Engineer: The target is an N-acetyltransferase from Enterococcus, possibly one domain of it: MIRTARVEDAETINKLNKEELGYEMPLSETTKQLKYILAQPEIYVIDVYEEEGTRKVLGYVHAQKYATLLSPTLFNILALAVSSKAQHQGIGRRLMESVEKQGKERGYFGVRLNSGEHRNEAHRFYERIGYHSTKWQKQFQKRFSK

The starting binder is an antibody Fv, numbered sequentially along each chain: VH: QVQLQESGPGLVKPSETLSLTCTVSGFSISDYSWHWVRQAPGKGLEWLGVIYTRGITVYNTPFTSRLTISVDTSKNQFSLKLSSVTAADTAVYYCARRYNGSFRHWGQGTLVTVSS VL: EIVLTQSPDFQSVTPKEKVTITCRASQSVFMFLHWYQQKPDQSPKLLIKHASKLESGIPSRFSGSGSGTDFTLTINSLEAEDAATYYCQQGFGELVTFGQGTKLEIK

Structure prediction before any mutation:
């Protein structure tokens, strides 16, 4: 079943980020960010898939209101992670459908995302559920020194 | 089958709060967004606001200071409160379910008269 | 705020004629434009969704066209029961607006 994430989901989300997406962050920092996100429901959607019976969180989706001067308002997907141990159950599709439903009720133009160049399985997944690749982009980053 | 039914007082005194409830049957109220629309006698339809599936509300600009929309999931109901009413708030009030952008389901409407 | 302006405000019509009602948006609403029929003392009834998609159970004499800012509702071969007020509604973005209405009466 799909529900809004809770602060108590931070540990599972942190684990999914490491195991499925390859991102490591201290649990304390993940919890801090999750609290910040949950305090702004008009900007962020963060949903989890919770298995019935066990109550285990098997995946999550994180989206933001994508308000720009270059297009009508969309949701932008910031993360989608599903436990590899729970693959083939349609969890990713259901999580994406939850964001799409909320975007439709808000009158947003659609849902958009970027996916890493070499994430071929993710690319096939998005295409299977009706997304279309439109262009390639280079990612640029400048980090401020510590 | 989805059915919506408005209920509440038909007469409200000026400066008081107009309060209406919409009872939903056929679907769980938590699965959809719910709207209030009104129509003054002889006039067109005016959208008041919405409560989304996750409890976020959006109100039409003239009503942002006076309007509250809320949900009671235990009773499968959502409600409207409009404070500081005047004669200009006399209207038929409709609750409606928006699905995929359009309003397919409407309540029957209830007339609320604002008078001394 | 997106303003919807309907034309005409009122029209007296003869049965079996073709009737056209227009709705103009102050800015593009793409295809997020819907049409409703309202008879006296009744709730609005959805006719056309997303500019041109006929709602289930609505007679095929009703049709819609347009996109962006200019939209049209057409009634082919008007019937007496079509006497009503017609509204367009936009659902683009978080705020919803309705047109002012077009009243059709039978001659």
């Amino acid at each position: 079943m799909i529900r809004t994430a809770r602060v108590e989901d931070a540990e599972t989300i942190n684990k999914l980020n490491k195991e499925e997406l390859g991102y490591e962050m201290p649990l304390s920092e993940t919890t801090k960010q999750l609290k910040y996100i949950l305090a702004q429901p008009e900007i962020y959607v963060i949903d989890v898939y919770e298995e019935e019976g066990t109550r285990k969180v098997l995946g999550y989706v994180h989206a933001q209101k994508y308000a720009t001067l270059l297009s009508p308002t969309l949701f932008n997907i910031l993360a989608l992670a599903v436990s590899s141990k729970a693959q083939h159950q349609g969890i990713g599709r259901r999580l994406m459908e939850s964001v799409e439903k909320q975007g439709k009720e808000r009158g947003y133009f659609g849902v958009r995302l970027n996916s890493g160049e070499h994430r071929n399985e993710a690319h096939r997944f998005y295409e299977r559920i009706g997304y279309h690749s439109t262009k390639w982009q280079k990612q640029f980053q400048k980090r401020f020194s510590k | 089958q989805v059915q919506l039914q408005e209920s509440g007082p038909g007469l409200v005194k000026p400066s008081e709060t107009l309060s209406l409830t919409c009872t939903v049957s056929g679907f769980s109220i938590s699965d959809y967004s719910w709207h209030w629309v009104r129509q003054a006698p002889g006039k067109g339809l005016e959208w008041l606001g919405v409560i989304y599936t996750r409890g976020i509300t959006v109100y039409n600009t003239p009503f942002t200071s006076r309007l509250t929309i809320s949900v009671d999931t235990s009773k499968n109901q959502f409600s409207l409160k409009l404070s500081s009413v005047t004669a200009a708030d006399t209207a038929v009030y409709y609750c409606a379910r928006r699905y995929n952008g359009s309003f397919r389901h409407w309540g029957q409407g209830t007339l609320v008269t604002v008078s001394s | 705020e997106i303003v919807l302006t309907q034309s005409p405000d009122f029209q007296s019509v003869t049965p079996k004629e073709k009737v056209t009602i227009t709705c103009r948006a102050s800015q593009s609403v793409f295809m997020f434009l819907h049409w409703y029929q309202q008879k006296p003392d009744q709730s609005p009834k959805l006719l056309i969704k997303h500019a041109s998609k006929l709602e289930s159970g609505i007679p095929s004499r009703f049709s819609g066209s347009g996109s962006g800012t200019d939209f049209t509702l057409t009634i082919n071969s008007l019937e007496a029961e079509d006497a009503a007020t017609y509204y367009c509604q936009q659902g683009f973005g978080e705020l919803v607006t309705f047109g002012q209405g077009t009243k059709l009466e039978i001659k």

Where does it sit?

Analyst: Over a target helix bearing Lys101, Glu105 and Arg106, and the following loop through Gly107 and Phe109. Antibody residues are marked heavy or light; the rest are the target's. The heavy chain covers the helix, while the light chain meets its end, the loop and Pro72. All structures and effects of swaps are inferred from computation, not measured.

Engineer: What does heavy Tyr52Asn + heavy Arg98Trp + light Phe30Ser do?

Analyst: The modelled interface deteriorates sharply. Originally, heavy Tyr52 rests against Glu105 and Arg106, heavy Arg98 grazes Glu105, and light Phe30 covers Pro72 and Phe109. The mutant cannot be placed reliably. Losing two aromatic surfaces may matter, as may the tryptophan's bulk.

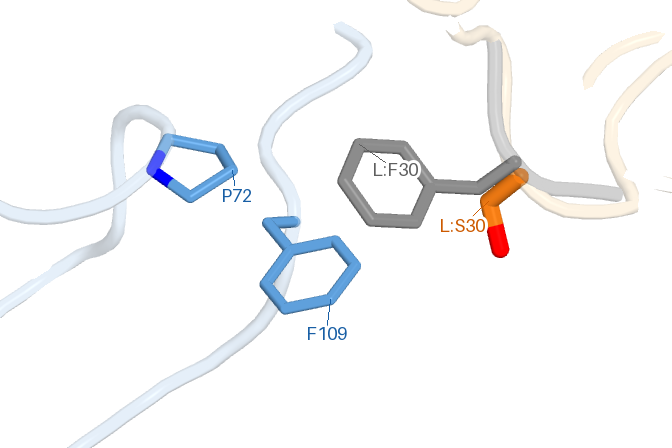
Light Phe30Ser is overlaid on the earlier pose, with the old side chain gray, the new orange, and target Pro72 and Phe109 blue. Dashes in these pictures mark polar contacts in a single prediction; the text goes by what most predictions agree on, which may be fewer bonds.

Engineer: And heavy Asn100Tyr + light Phe32Asn?

Analyst: Predicted affinity decreases greatly. Heavy Asn100 only brushes Lys104 beforehand, while light Phe32 lies against Phe109. No dependable pose emerges, but a small amide is plausibly a poor partner for that ring.

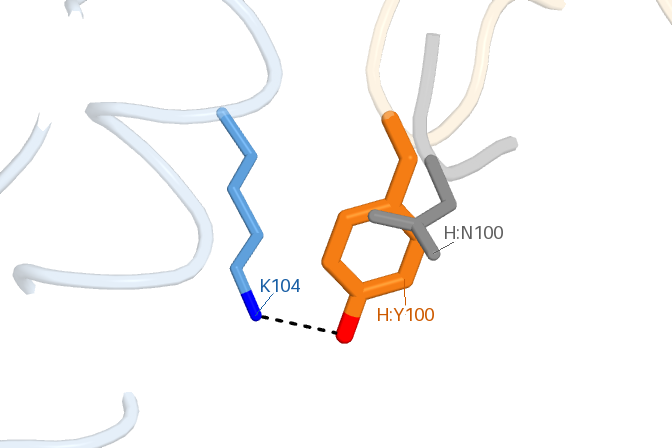
Heavy Asn100Tyr is shown beside target Lys104.

Engineer: What about heavy Asp31Tyr + heavy Arg98His?

Analyst: The calculation strongly disfavors it. Heavy Asp31 starts with a backbone hydrogen bond to Lys101, and heavy Arg98 has little contact. With the mutant's placement uncertain, the contacts don't explain the loss.

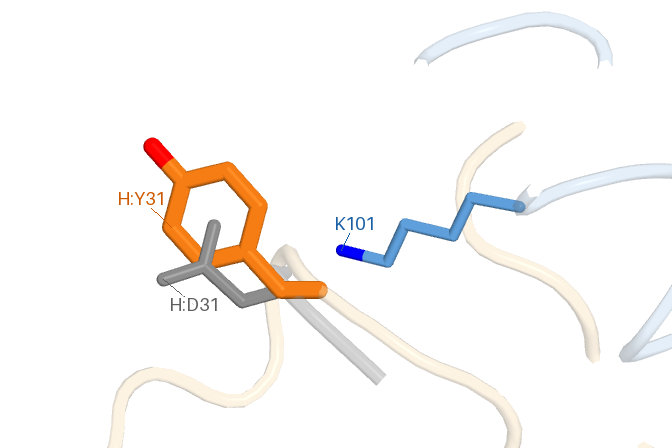
Heavy Asp31Tyr is overlaid on the earlier pose near target Lys101.

Engineer: How does heavy Arg98Leu + light Gly93Gln fare?

Analyst: Predicted affinity is essentially unchanged. Heavy Leu98 settles against Glu105. Light Gln93 keeps the glycine's backbone bond to Gly107, touches Pro72 and hydrogen-bonds to Thr73. Light Phe92 gains Phe109, and light Glu94 gains Lys65 and Tyr108. These extra contacts bring no net benefit, so the start remains the best design so far.

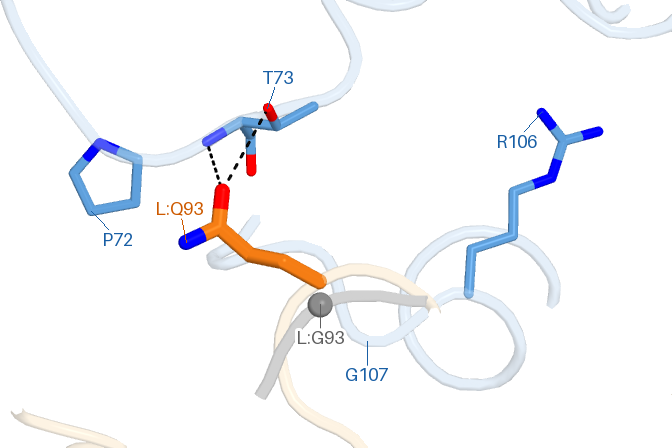
Light Gly93Gln appears with target Pro72, Thr73, Arg106 and Gly107.

Engineer: And heavy Thr53Ser + light Gly93Asp?

Analyst: This mutant is heavily disfavored, with no trustworthy pose. Heavy Thr53 originally hydrogen-bonds to Glu105 and nestles against it. Serine keeps the hydroxyl, so I suspect the new charge where light Gly93 bonds to Gly107, though neither swap is isolated.

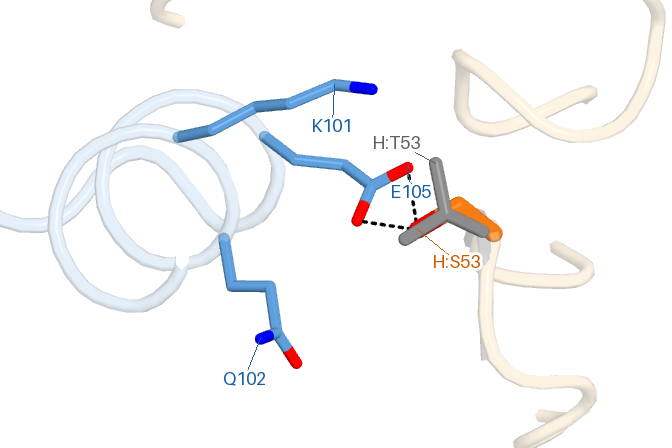
Heavy Thr53Ser is shown with target Lys101, Gln102 and Glu105.

Engineer: What of heavy Thr53Ser + light Phe30Gly + light Phe32Ile?

Analyst: Predicted affinity decreases steeply, and the pose is unresolved. Besides trimming the side chain at Glu105, this removes both light-chain rings touching Phe109, probably sacrificing hydrophobic packing.

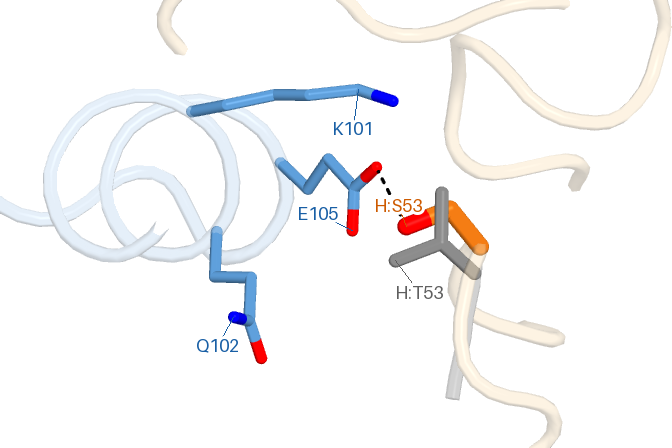
Target Lys101, Gln102 and Glu105 are drawn around heavy Thr53Ser.

Engineer: And heavy Ile56Thr + light Gly93Glu?

Analyst: The modelled interface deteriorates badly, leaving no reliable placement. Heavy Ile56 had leaned on Pro41 and Glu42, and threonine offers less nonpolar surface. Light position 93 also receives an acid again; either could be responsible.

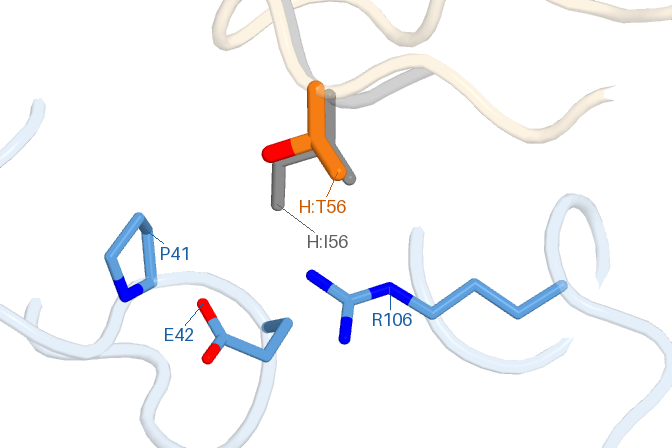
Heavy Ile56Thr is overlaid on the earlier pose beside target Pro41, Glu42 and Arg106.

Engineer: What happens with heavy Tyr52Phe + heavy Thr53Ser + light Phe92Gln?

Analyst: Predicted affinity increases, making this the best design so far. Heavy Phe52 still covers Glu105 and Arg106, and heavy Ser53 keeps the hydrogen bonds to Glu105 without the packing. The ring at one position and hydroxyl at the other apparently suffice. Light Gln92 only skims Pro72, where phenylalanine sat snugly. Light Met31 replaces light Phe30 against Phe109, and light Glu94 gains a salt bridge to Lys65 and a hydrogen bond to Tyr108. No single swap can take the credit.

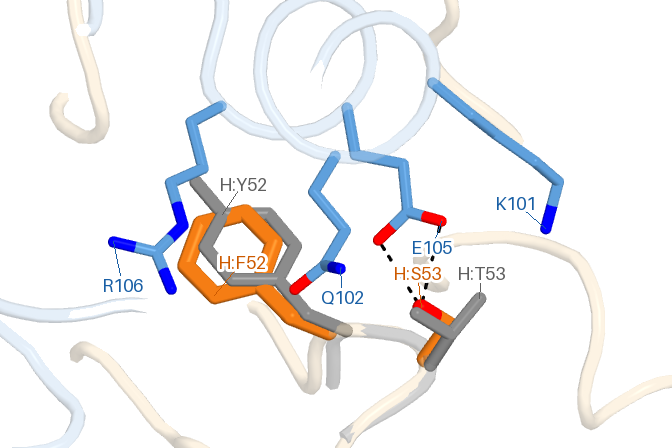
Heavy Tyr52Phe + heavy Thr53Ser appear with target Lys101, Gln102, Glu105 and Arg106.

Engineer: From that design, what about heavy Ile29Val + heavy Arg104Asp?

Analyst: The modelled interface improves, and both swaps carry forward. Neither position steadily touches the target, before or after. However, heavy Tyr99 now presses against Lys101 and Glu105, and heavy Asn100 against Lys104, suggesting an indirect adjustment of the third heavy-chain binding loop.

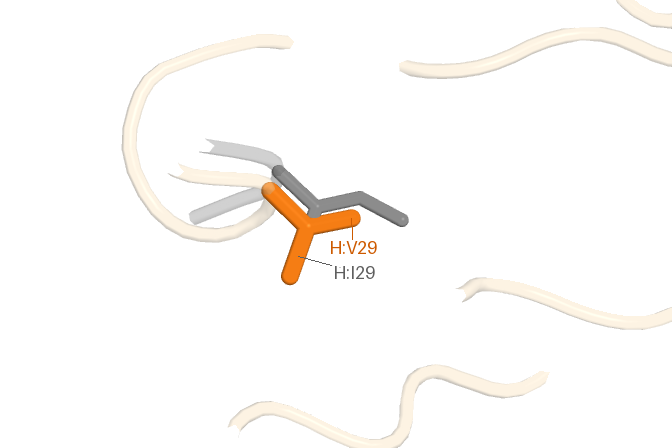
Heavy Ile29Val is shown with no target residue close enough to draw.

Engineer: And heavy Asp31Ser + light Gln92Phe?

Analyst: The calculation disfavors it, so neither stays. Heavy Ser31 preserves the backbone bond to Lys101, light Phe92 regains Pro72, and light Phe30 regains Phe109. But heavy Tyr99 loses Lys101, Lys104 and Glu105, which may outweigh the restored packing.

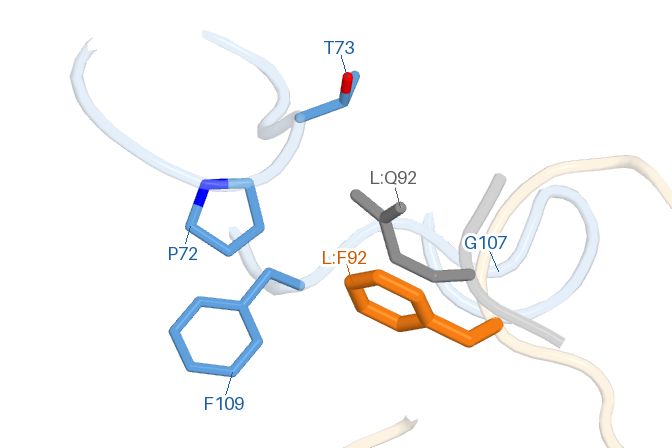
Light Gln92Phe appears with target Pro72, Thr73, Gly107 and Phe109.

Engineer: How about heavy Ser102Tyr + light Phe32Trp?

Analyst: This pair is favored and joins the best design so far. Where light Phe32 reached only Phe109, the broader tryptophan spans Gly107, Tyr108 and Phe109. Heavy position 102 has no steady contact either way, and heavy Asn100 loses its packing against Lys104. The larger ring is the likelier contributor, but the swaps aren't separated.

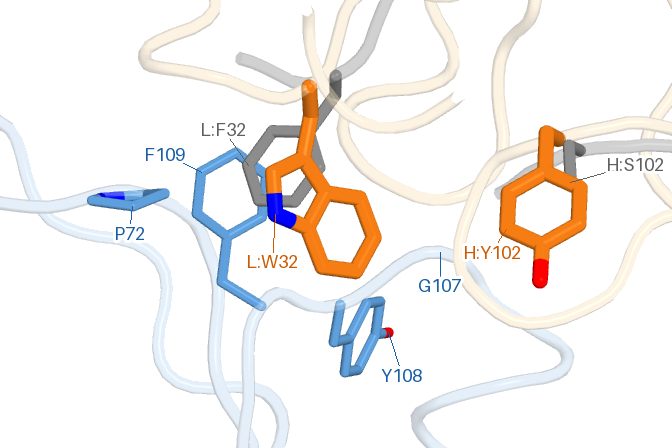
Light Phe32Trp + heavy Ser102Tyr are shown with target Pro72, Gly107, Tyr108 and Phe109.

Engineer: What does light Gly93Asp + light Glu94Gln do?

Analyst: Predicted affinity decreases sharply. Light Asp93 loses the backbone bond to Gly107 and makes only glancing contacts. Light Gln94 retains hydrogen bonds to Arg106 and Tyr108 but, being neutral, forfeits the Lys65 salt bridge. Moving the charge one position apparently cannot replace it.

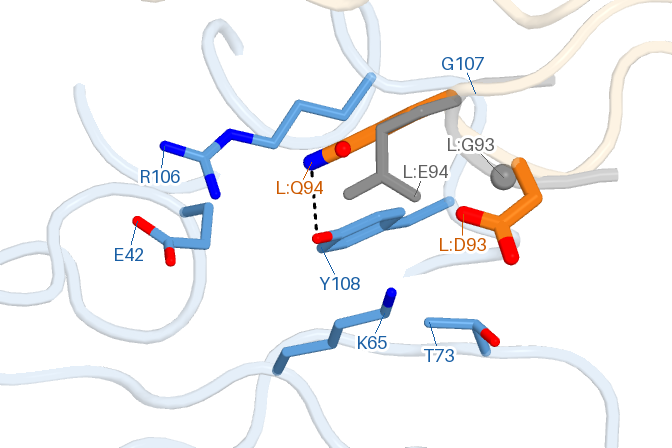
Light Gly93Asp + light Glu94Gln appear with target Lys65, Thr73, Arg106, Gly107 and Tyr108.

Engineer: And heavy Tyr32Phe + heavy Arg98Ile + light Glu94Asp?

Analyst: The modelled interface deteriorates greatly. Light Asp94 keeps the salt bridge but loses Arg106 and Tyr108, and light Gly93 lets go of Gly107. Perhaps the shorter acid reaches Lys65 only by displacing the loop. Heavy positions 32 and 99 also lose their packing against Lys101, while heavy position 98 stays marginal. A new hydrogen bond from heavy Ser33 to the Glu105 backbone doesn't compensate.

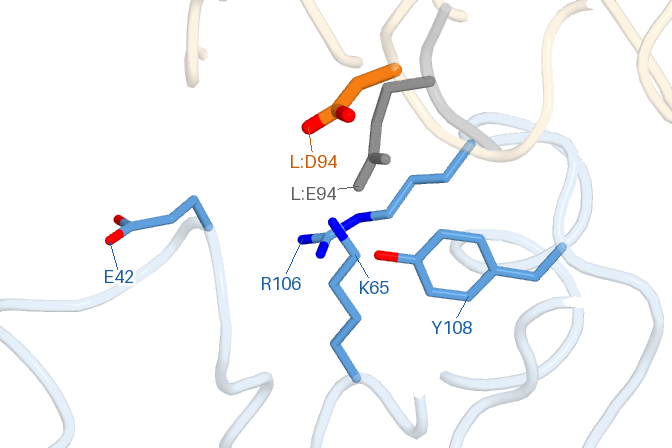
Light Glu94Asp is shown with target Glu42, Lys65, Arg106 and Tyr108.

Engineer: What about heavy Asp31Tyr + heavy Arg54Thr + heavy Tyr99Gln?

Analyst: It is strongly disfavored, with no credible pose. Beforehand, heavy Arg54 forms a salt bridge with Asp47, hydrogen-bonds to Thr4 and Ser98, and lies along Gln102. Threonine lacks that reach and charge. The other swaps alter the residue bonding to Lys101 and remove a ring from the helix, so blame may be shared.

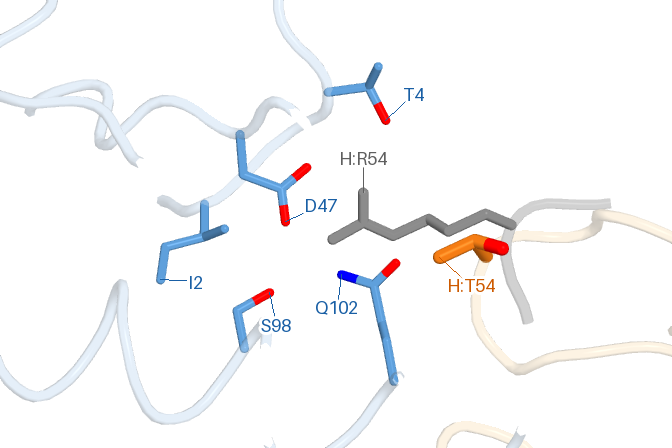
Heavy Arg54Thr appears with target Ile2, Thr4, Asp47, Ser98 and Gln102.

Engineer: Which design is best overall?

Analyst: The one carrying heavy Ile29Val + Tyr52Phe + Thr53Ser + Ser102Tyr + Arg104Asp and light Phe32Trp + Phe92Gln. It is greatly favored over the start, though its predicted interface is only moderately confident. Its sequence is: VH: QVQLQESGPGLVKPSETLSLTCTVSGFSVSDYSWHWVRQAPGKGLEWLGVIFSRGITVYNTPFTSRLTISVDTSKNQFSLKLSSVTAADTAVYYCARRYNGYFDHWGQGTLVTVSS VL: EIVLTQSPDFQSVTPKEKVTITCRASQSVFMWLHWYQQKPDQSPKLLIKHASKLESGIPSRFSGSGSGTDFTLTINSLEAEDAATYYCQQGQGELVTFGQGTKLEIK

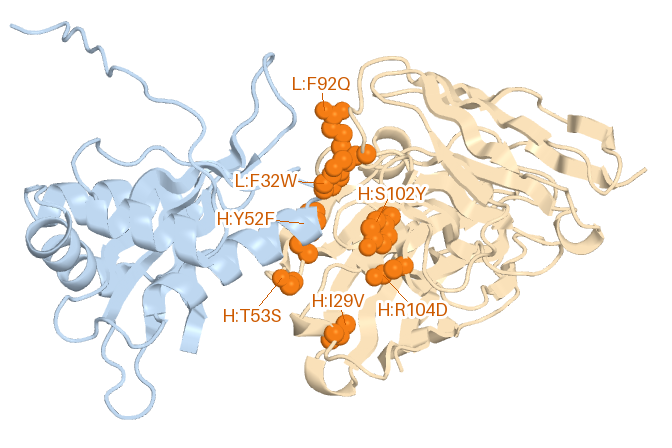
The whole complex shows the target pale blue, the binder pale orange, and side chains differing from the start as orange spheres.

Engineer: So what does this target want from a binder?

Analyst: Along the helix, the predictions favor aromatic rings at heavy 52 and 99, a small hydroxyl at heavy 53 for Glu105, and a long, positive arginine at heavy 54 for Asp47. Nonpolar heavy Ile56 covers Pro41. Around Phe109, they favor aromatics at light 30 and 32, with tryptophan at the latter. Light Gly93 pairs with the target backbone, and light Glu94 supplies both charge and reach for Lys65 and Tyr108.

They disfavor mutants that strip those rings, shorten heavy Arg54, put an acid at light 93, or shorten or neutralize light Glu94. Because the swaps come in combinations, each preference remains an inference.